A binder for this site has to cover a broad hydrophobic patch, rich in methionine, leucine, isoleucine and alanine, while accommodating the glutamates, lysines and histidine around it. The patch lies mostly on the helices of a type III secretion system chaperone from Enterobacterales. Every structure and outcome here is a computed prediction, and none was measured in a lab.

Target sequence: MLYSETVEKLAEFYPLHPIQSDGHSHSTWFIPENHSLPLTLVWGDEKKDGISAILALGRFPEELDGKIPLELLTINLMMAASGGPKFSYSRSSSMLTLISPLSSSLIEDSNIYAIRDAINALIDKSHQARLHMENEGIKLSENQE

Starting minibinder: GLTEEEFEEFLPWRIKQMKKNEIFPNLSDEELREAIEVMYKWKGFMADEIEKYIKEFREYKAQ

Structure prediction before any mutation:
Amino acid sequence: MLYSETVEKLAEFYPLHPIQSDGHSHSTWFIPENHSLPLTLVWGDEKKDGISAILALGRFPEELDGKIPLELLTINLMMAASGGPKFSYSRSSSMLTLISPLSSSLIEDSNIYAIRDAINALIDKSHQARLHMENEGIKLSENQE
Amino acid sequence: GLTEEEFEEFLPWRIKQMKKNEIFPNLSDEELREAIEVMYKWKGFMADEIEKYIKEFREYKAQ
Repeated sequence: MLYSETVEKLAEFYPLHPIQSDGHSHSTWFIPENHSLPLTLVWGDEKKDGISAILALGRFPEELDGKIPLELLTINLMMAASGGPKFSYSRSSSMLTLISPLSSSLIEDSNIYAIRDAINALIDKSHQARLHMENEGIKLSENQE
Repeated sequence: GLTEEEFEEFLPWRIKQMKKNEIFPNLSDEELREAIEVMYKWKGFMADEIEKYIKEFREYKAQ
């Protein structure tokens, strides 16, 4: 069973772009309310892989301070213990990203509201991450380039 | 959340639970302590996880 039908049902809740495919890789995206950067859904043809939800948070204003990247990696460590979303960072773009798996069992339940709730939880965690960074004196830039 | 006194008891309890469950078995107690302290520093982001661990801690204390 392909996930494309389930993802298309999410268009009821989000202004998703048309699904793009490149071989066995499929994706769509939207910009959440009160965001300027995309949330991207990416999946393959393998049932066991589920869907990756990838939310761009913004760019660090300058070179990353050594304390903050170590904290992000430590939070990833704690999230690995709980199965939660994880931070990713691109050095070339300075883009901070939050990545969450949507498990194959979640997707295959056909309960579209549970999938929506998981995506909204990721968006809420992104708000909390930005708030924490702001409290540390770091304002993430939301321009694309 | 936890009072300062509760946190002082929670921290060694949480380290012991992580070691018992073999979560990151190669980390020292000090390395685990530092990671848990970072988790609490990020308590807005980690709220769901922290609530779960506090509930487990309080159930343990009630035995």

The binder has 63 residues, so all higher residue numbers below belong to the target. Initially, binder M18, F24, V38 and M39 lie along the target helix running from E71 to S82. Binder W42, F45 and M46 surround target I75, while K41 and E49 form salt bridges nearby. Each step makes its swaps in the baseline, the best design so far.

## Step 1: W42Y/M46F

My read on W42Y/M46F is a large predicted loss in affinity. Binder W42, in the loop after helix 2, hydrogen-bonds to target E71 and H132 and nestles against L72, I75, F87 and M133. M46, in helix 3, covers target I75 and M79. The variant cannot be placed reliably. Tyrosine may fail to fill the indole's space, or phenylalanine may crowd its neighbours.

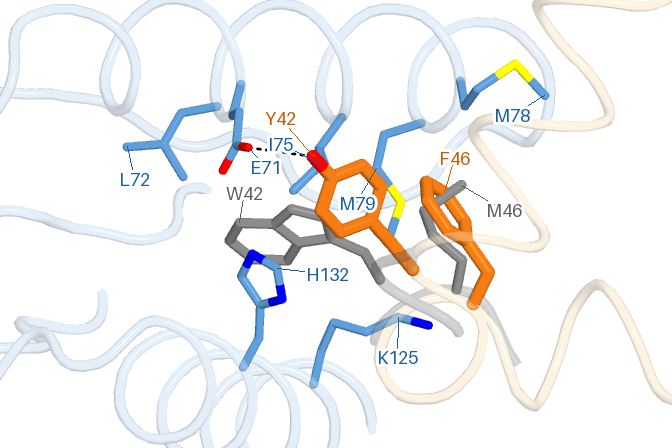
W42Y/M46F is shown with old side chains in gray, new ones in orange and target residues, including E71, I75, M79 and H132, in blue. These views use one predicted model apiece and draw its polar contacts as dashes; only those that persist from model to model count as bonds in the text.

## Step 2: K41P/D48E

Predicted binding under K41P/D48E is severely impaired, and no dependable complex emerges. Binder K41 forms salt bridges with target E71 and E136, whereas D48 only grazes K125. Proline removes the charge and may distort the end of helix 2 just before W42, making it the likelier cause.

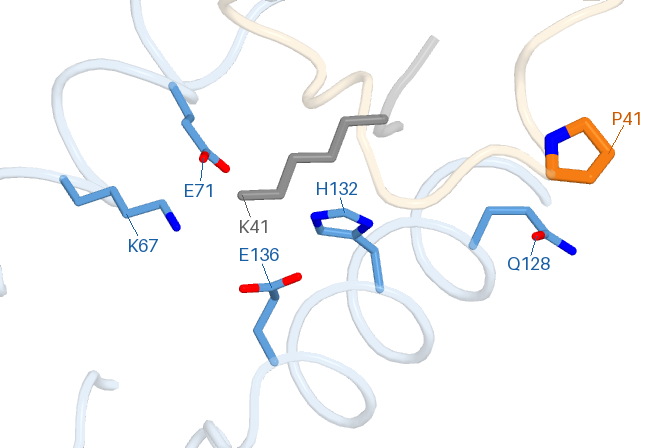
K41P is overlaid on the earlier design's pose, near target K67, E71, H132 and E136.

## Step 3: K41H/M46V

Against the baseline, K41H/M46V is predicted to bind more weakly. Binder H41 stays against target H132 and hydrogen-bonds to E136, but the salt bridges disappear. V46 reaches target M79 and no longer I75. New contacts from binder A35 and E49 do not compensate. Valine's short reach and poorer fit to a helix may matter, though neither swap is isolated.

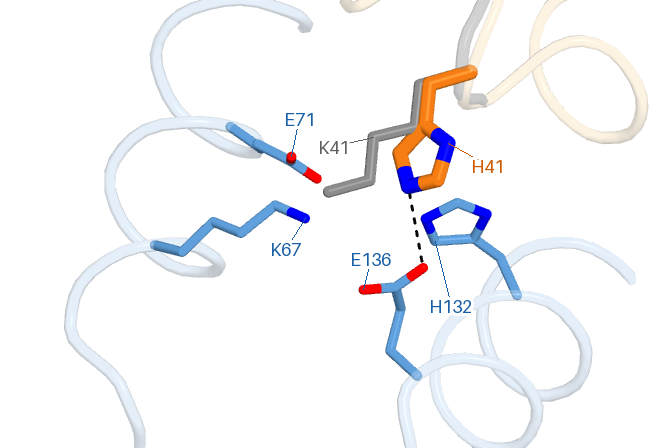
K41H is shown among target K67, E71, H132 and E136.

## Step 4: V38L/M39L

Modelled binding by V38L/M39L trails that of the baseline. Both helix 2 positions keep their target partners: E71, T74 and I75 for residue 38, and M78 for residue 39. Binder K41, however, stops resting against E71. The leucines preserve hydrophobic character, so the cost may come from side-chain shape.

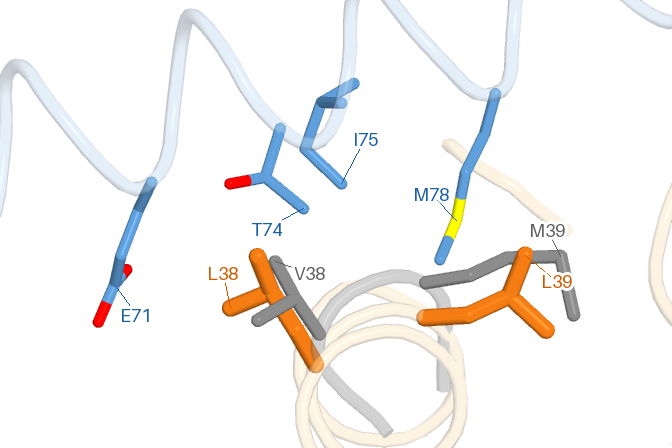
V38L/M39L is shown against target E71, T74, I75 and M78.

## Step 5: G44D/Y53I

For the binder carrying G44D/Y53I, predicted association is disfavored relative to the baseline. In helix 3, residue 44 only brushes target Q128 before and after, and residue 53 has no lasting target contact in either form. The contacts do not explain the loss.

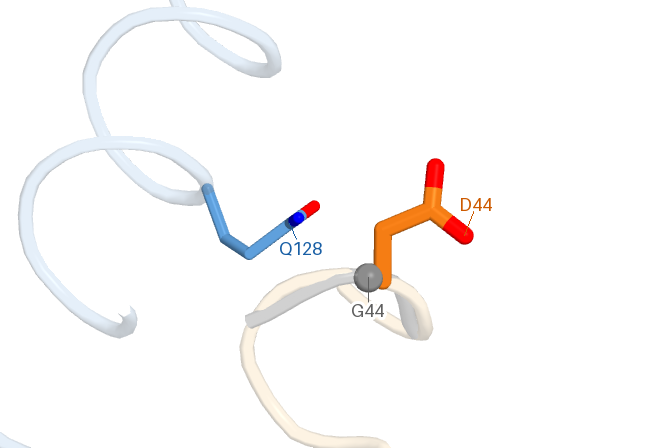
G44D is shown beside target Q128.

## Step 6: K41M/F45M

For K41M/F45M, the prediction is probably no real difference in affinity, so the baseline stands. Binder M41 gives up the salt bridges and makes a backbone hydrogen bond to target H132. F45, in helix 3, occupies a pocket lined by target I75, M79, F87, L98, K125, Q128 and A129, and M45 retains all but M79. Elsewhere, binder L27 gains target L77 and W42 loses F87.

Methionine seems long and hydrophobic enough to stand in for the ring. At position 41, relief of repulsion from target K67 may offset the lost salt bridges.

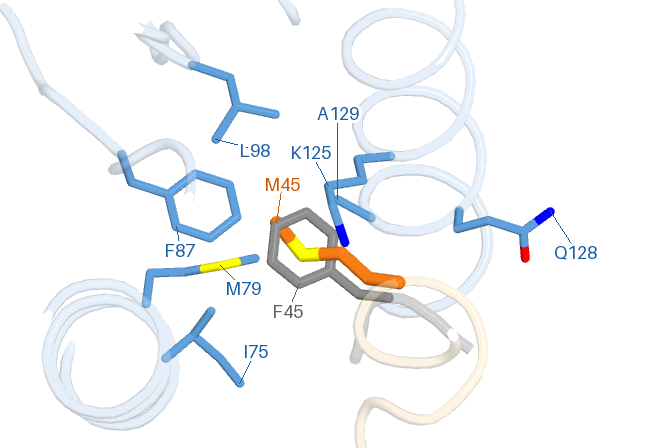
F45M is shown among target I75, M79, F87, L98 and K125.

## Step 7: I36T/V38K

Computed binding under I36T/V38K is greatly impaired. Binder residue 36 still only skims target M78. K38 keeps valine's partners but brings a charge beside hydrophobic target I75, where shedding water is probably costly. Binder K41 also loses its salt bridge to E71, and M46 loses I75, which may outweigh new contacts from A35 and E49.

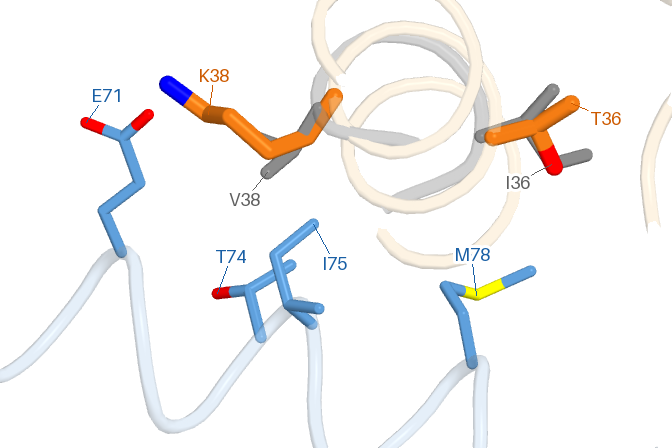
I36T/V38K is shown with target E71, T74, I75 and M78.

## Step 8: P25K/L27F

Set against the baseline, P25K/L27F is predicted to bind more tightly, and both swaps are carried forward. They sit in the loop between binder helices 1 and 2. Where L27 hardly reaches target L77, F27 rests against it. Binder I23 also gains target A80, and F24 gains M78.

The larger ring plausibly helps seat the loop on this nonpolar stretch. Residue 25 makes no persistent contact either way, but removing proline could let the backbone adjust, so the credit cannot be assigned.

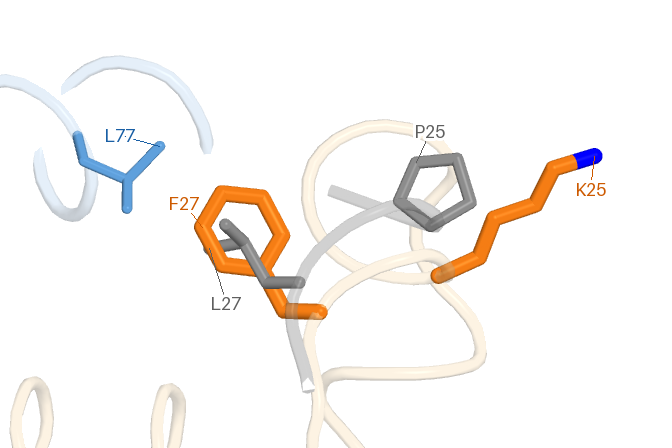
P25K/L27F is shown with target L77.

## Step 9: M39F/F45V

Predicted binding by M39F/F45V falls far behind the new baseline. Binder F39 still meets target M78. V45 keeps K125, Q128 and A129 but loses the pocket's hydrophobic I75, M79, F87 and L98. Binder V38 also parts from I75, and W42 trades F87 for I68. An underfilled pocket is the likeliest explanation, though added bulk at 39 may contribute.

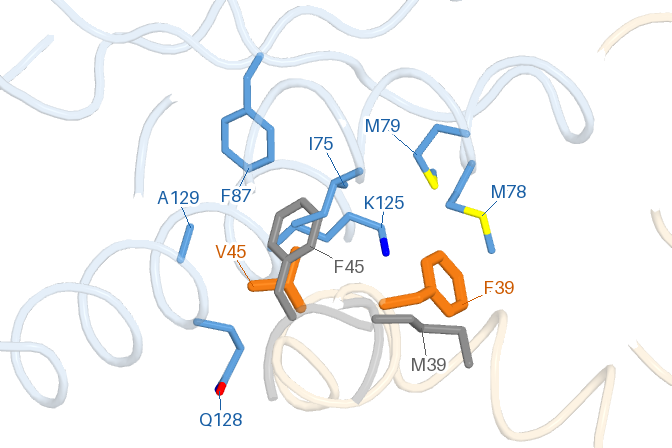
M39F/F45V is shown with target I75, M78, M79, F87 and K125.

## Step 10: M18R/F45Y

With M18R/F45Y, modelled association is strongly disfavored relative to the baseline. Binder R18, in helix 1, stays against target M78 and adds a hydrogen bond to its backbone, yet binder I23 loses A80 and A81, and F24 loses A81. Y45 loses target M79 and L98. Arginine may unsettle the loop, and tyrosine's hydroxyl may be hard to bury in the pocket.

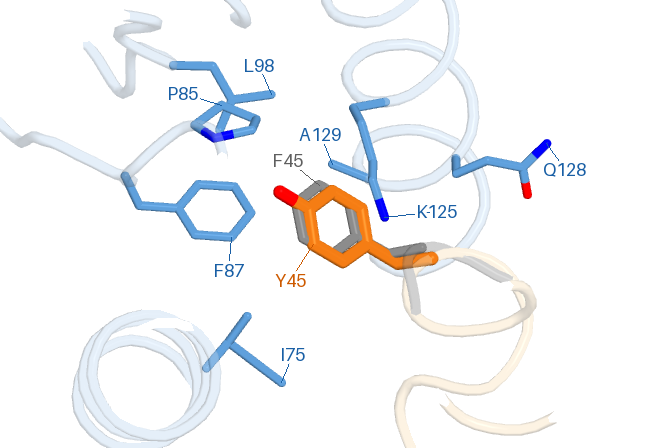
F45Y is shown among target I75, P85, F87, L98 and K125.

## Step 11: K19L/Y40F

I read K19L/Y40F as a probable gain in computed affinity, and it becomes the baseline. Neither binder position, 19 in helix 1 or 40 in helix 2, holds a consistent target contact before or after, so the interface offers no explanation. The more hydrophobic side chains might stabilize the binder's own fold.

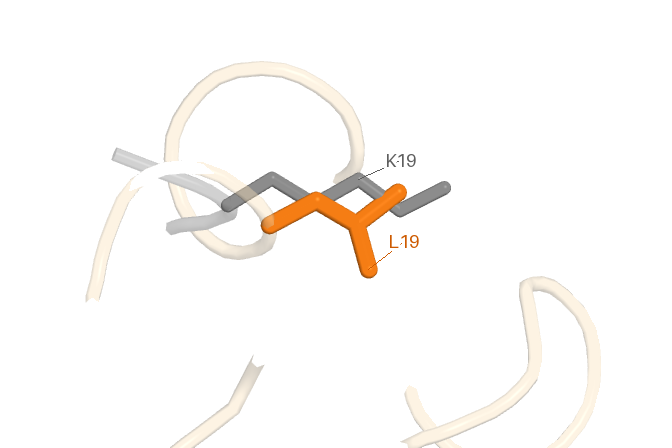
K19L is shown with no target residue close enough to draw.

## Step 12: I23L/A35R

Under I23L/A35R, expected binding is badly impaired. In the baseline, binder I23 covers target A80 and A81, and A35 in helix 2 sits at the edge of T74 and M78. The variant has no trustworthy bound arrangement. Leucine's different branching may fit the alanines poorly, or arginine may be too large and charged for its surroundings.

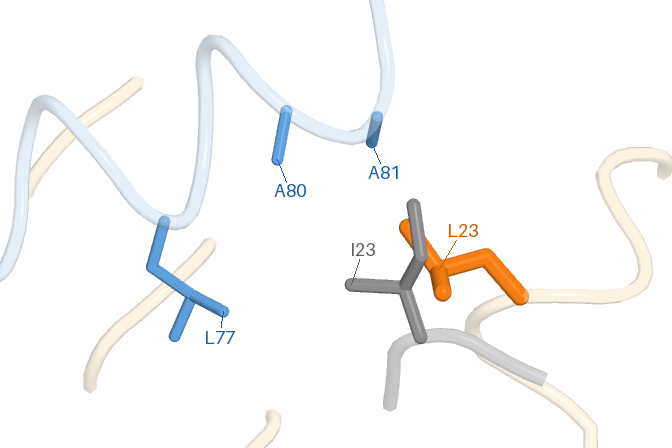
I23L is overlaid on the earlier design's pose, beside target L77, A80 and A81.

## Step 13: Q17E/K41D

Compared with the baseline, Q17E/K41D is predicted to bind far more weakly, and its placement is uncertain. Binder Q17, in helix 1, has no regular target partner, while K41 pairs with target E71 and E136. Aspartate would put a negative charge beside those glutamates. That likely repulsion could explain the contrast with neutral methionine in step 6.

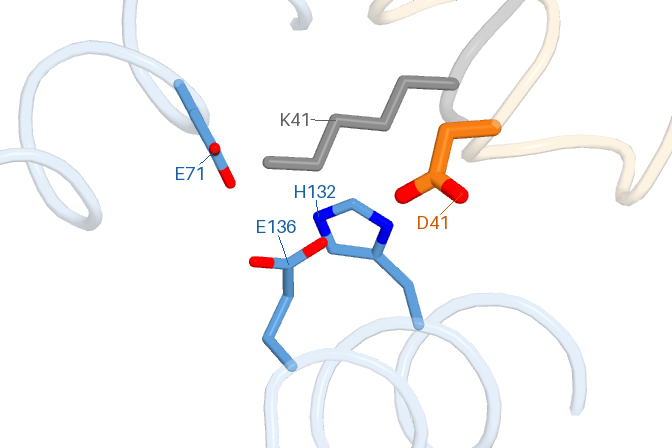
K41D is shown with target E71, H132 and E136.

## Step 14: F24N/F27L

Computed binding by F24N/F27L lags far behind the baseline, with no convincing complex. Binder F24 spans target L77, M78 and A81, and F27 adds cover on L77. Since the starting design docks with leucine at 27, suspicion falls mainly on the small, polar asparagine at 24.

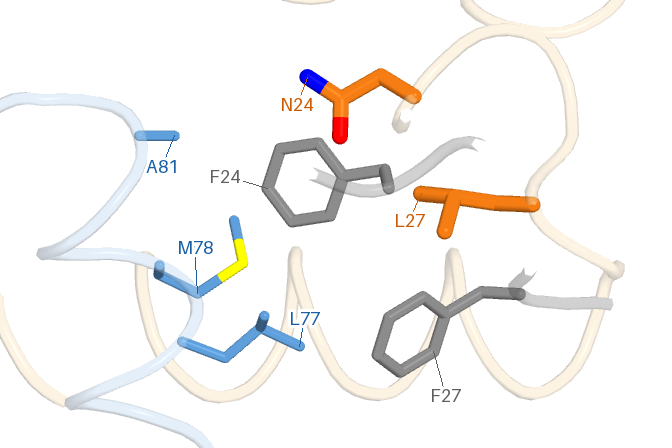
F24N/F27L is overlaid on the earlier design's pose, against target L77, M78 and A81.

## Step 15: F45H/Y53L

For the F45H/Y53L binder, predicted association is heavily disfavored against the baseline. H45 keeps much of the pocket and adds a hydrogen bond to the backbone of target K125, but loses I75 and M79. L53 gives up a glancing contact with target M78. The smaller, more polar ring probably sacrifices more hydrophobic burial than its hydrogen bond repays.

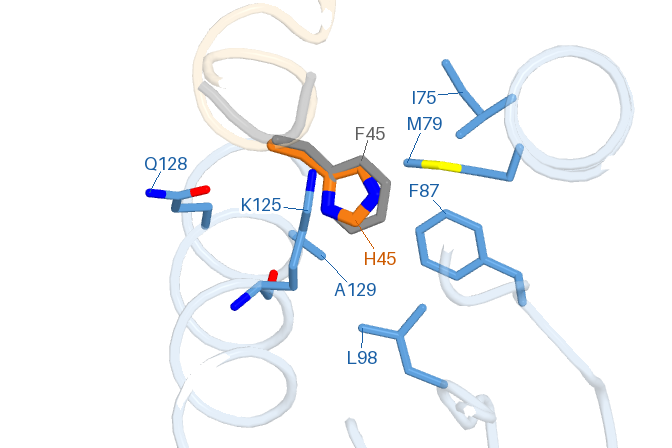
F45H is shown among target I75, M79, F87, L98 and K125.

## Step 16: F27H/F45M

My reading of F27H/F45M is a steep drop in predicted affinity. No reliable placement remains to compare with binder F27 on target L77 and F45 in its pocket. Methionine at 45 is tolerated in step 6, which points toward polar histidine beside L77. That step has a different baseline and companion swap, however, so both changes may count here.

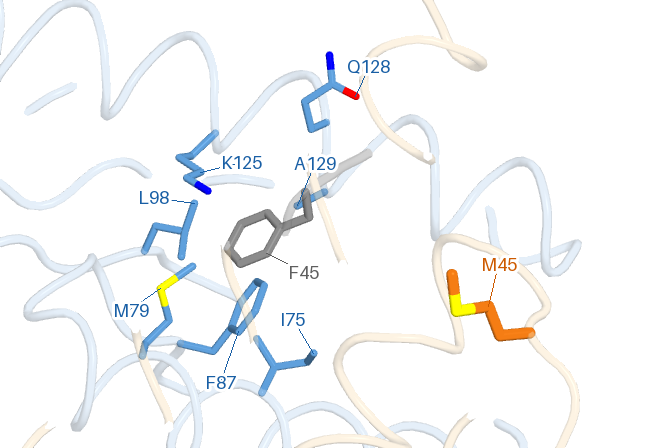
F45M is overlaid on the earlier design's pose, among target I75, M79, F87 and L98.

## Step 17: F24L/F45G

Modelled binding under F24L/F45G is sharply impaired, and the bound geometry is unresolved. Leucine at binder position 24 offers less surface to target L77, M78 and A81. Glycine at 45 would leave the pocket empty and could loosen helix 3, probably the greater cost.

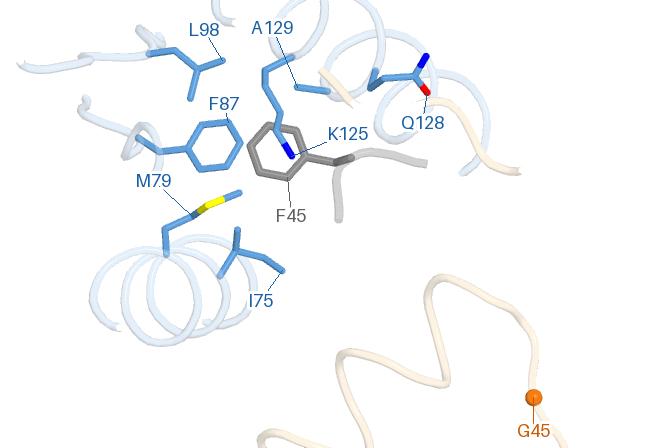
F45G is overlaid on the earlier design's pose, among target I75, F87, L98 and A129.

## The resulting design

The best design carries P25K/L27F from step 8 and K19L/Y40F from step 11. It is predicted to bind far better than the start, with a confidently modelled interface.

Final sequence: GLTEEEFEEFLPWRIKQMLKNEIFKNFSDEELREAIEVMFKWKGFMADEIEKYIKEFREYKAQ

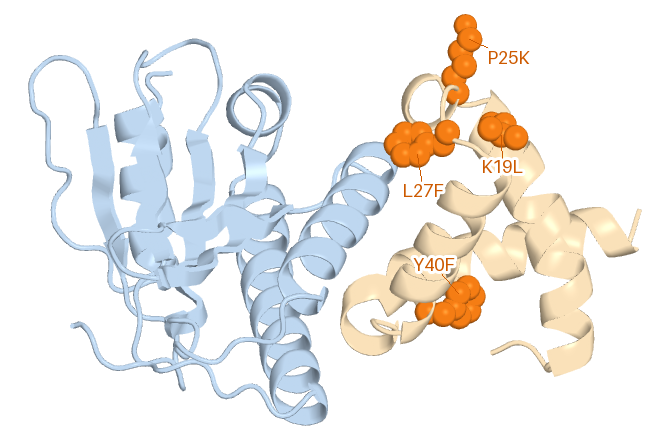
The whole final complex is shown with the target in pale blue, the binder in pale orange and the side chains that differ from the start as orange spheres.

## What this target wants

The predictions favor large hydrophobic anchors at binder positions 42 and 45, although paired swaps make each residue-level preference an inference. W42 combines burial with hydrogen bonds to target E71 and H132. F45 fills the pocket reaching to target F87 and L98. Methionine is tolerated there in one pairing, while variants with valine, glycine, histidine or tyrosine fare much worse.

Along the target helix, the favored binder keeps I23, F24 and F27 over L77, M78, A80 and A81, with V38 on I75, M18 and M39 on M78, and M46 across I75, M78 and M79. At the margins, binder K41 pairs with target E71 and E136, and E49 with K125, though neutral methionine at 41 appears acceptable. Away from the interface, L19 and F40 are favored together.

The predictions argue against proline or a negative charge at binder position 41, charged residues at 18, 35 or 38, and polar replacements for the loop's phenylalanines. They favor keeping the hydrophobic patch closely covered, even over gaining a hydrogen bond.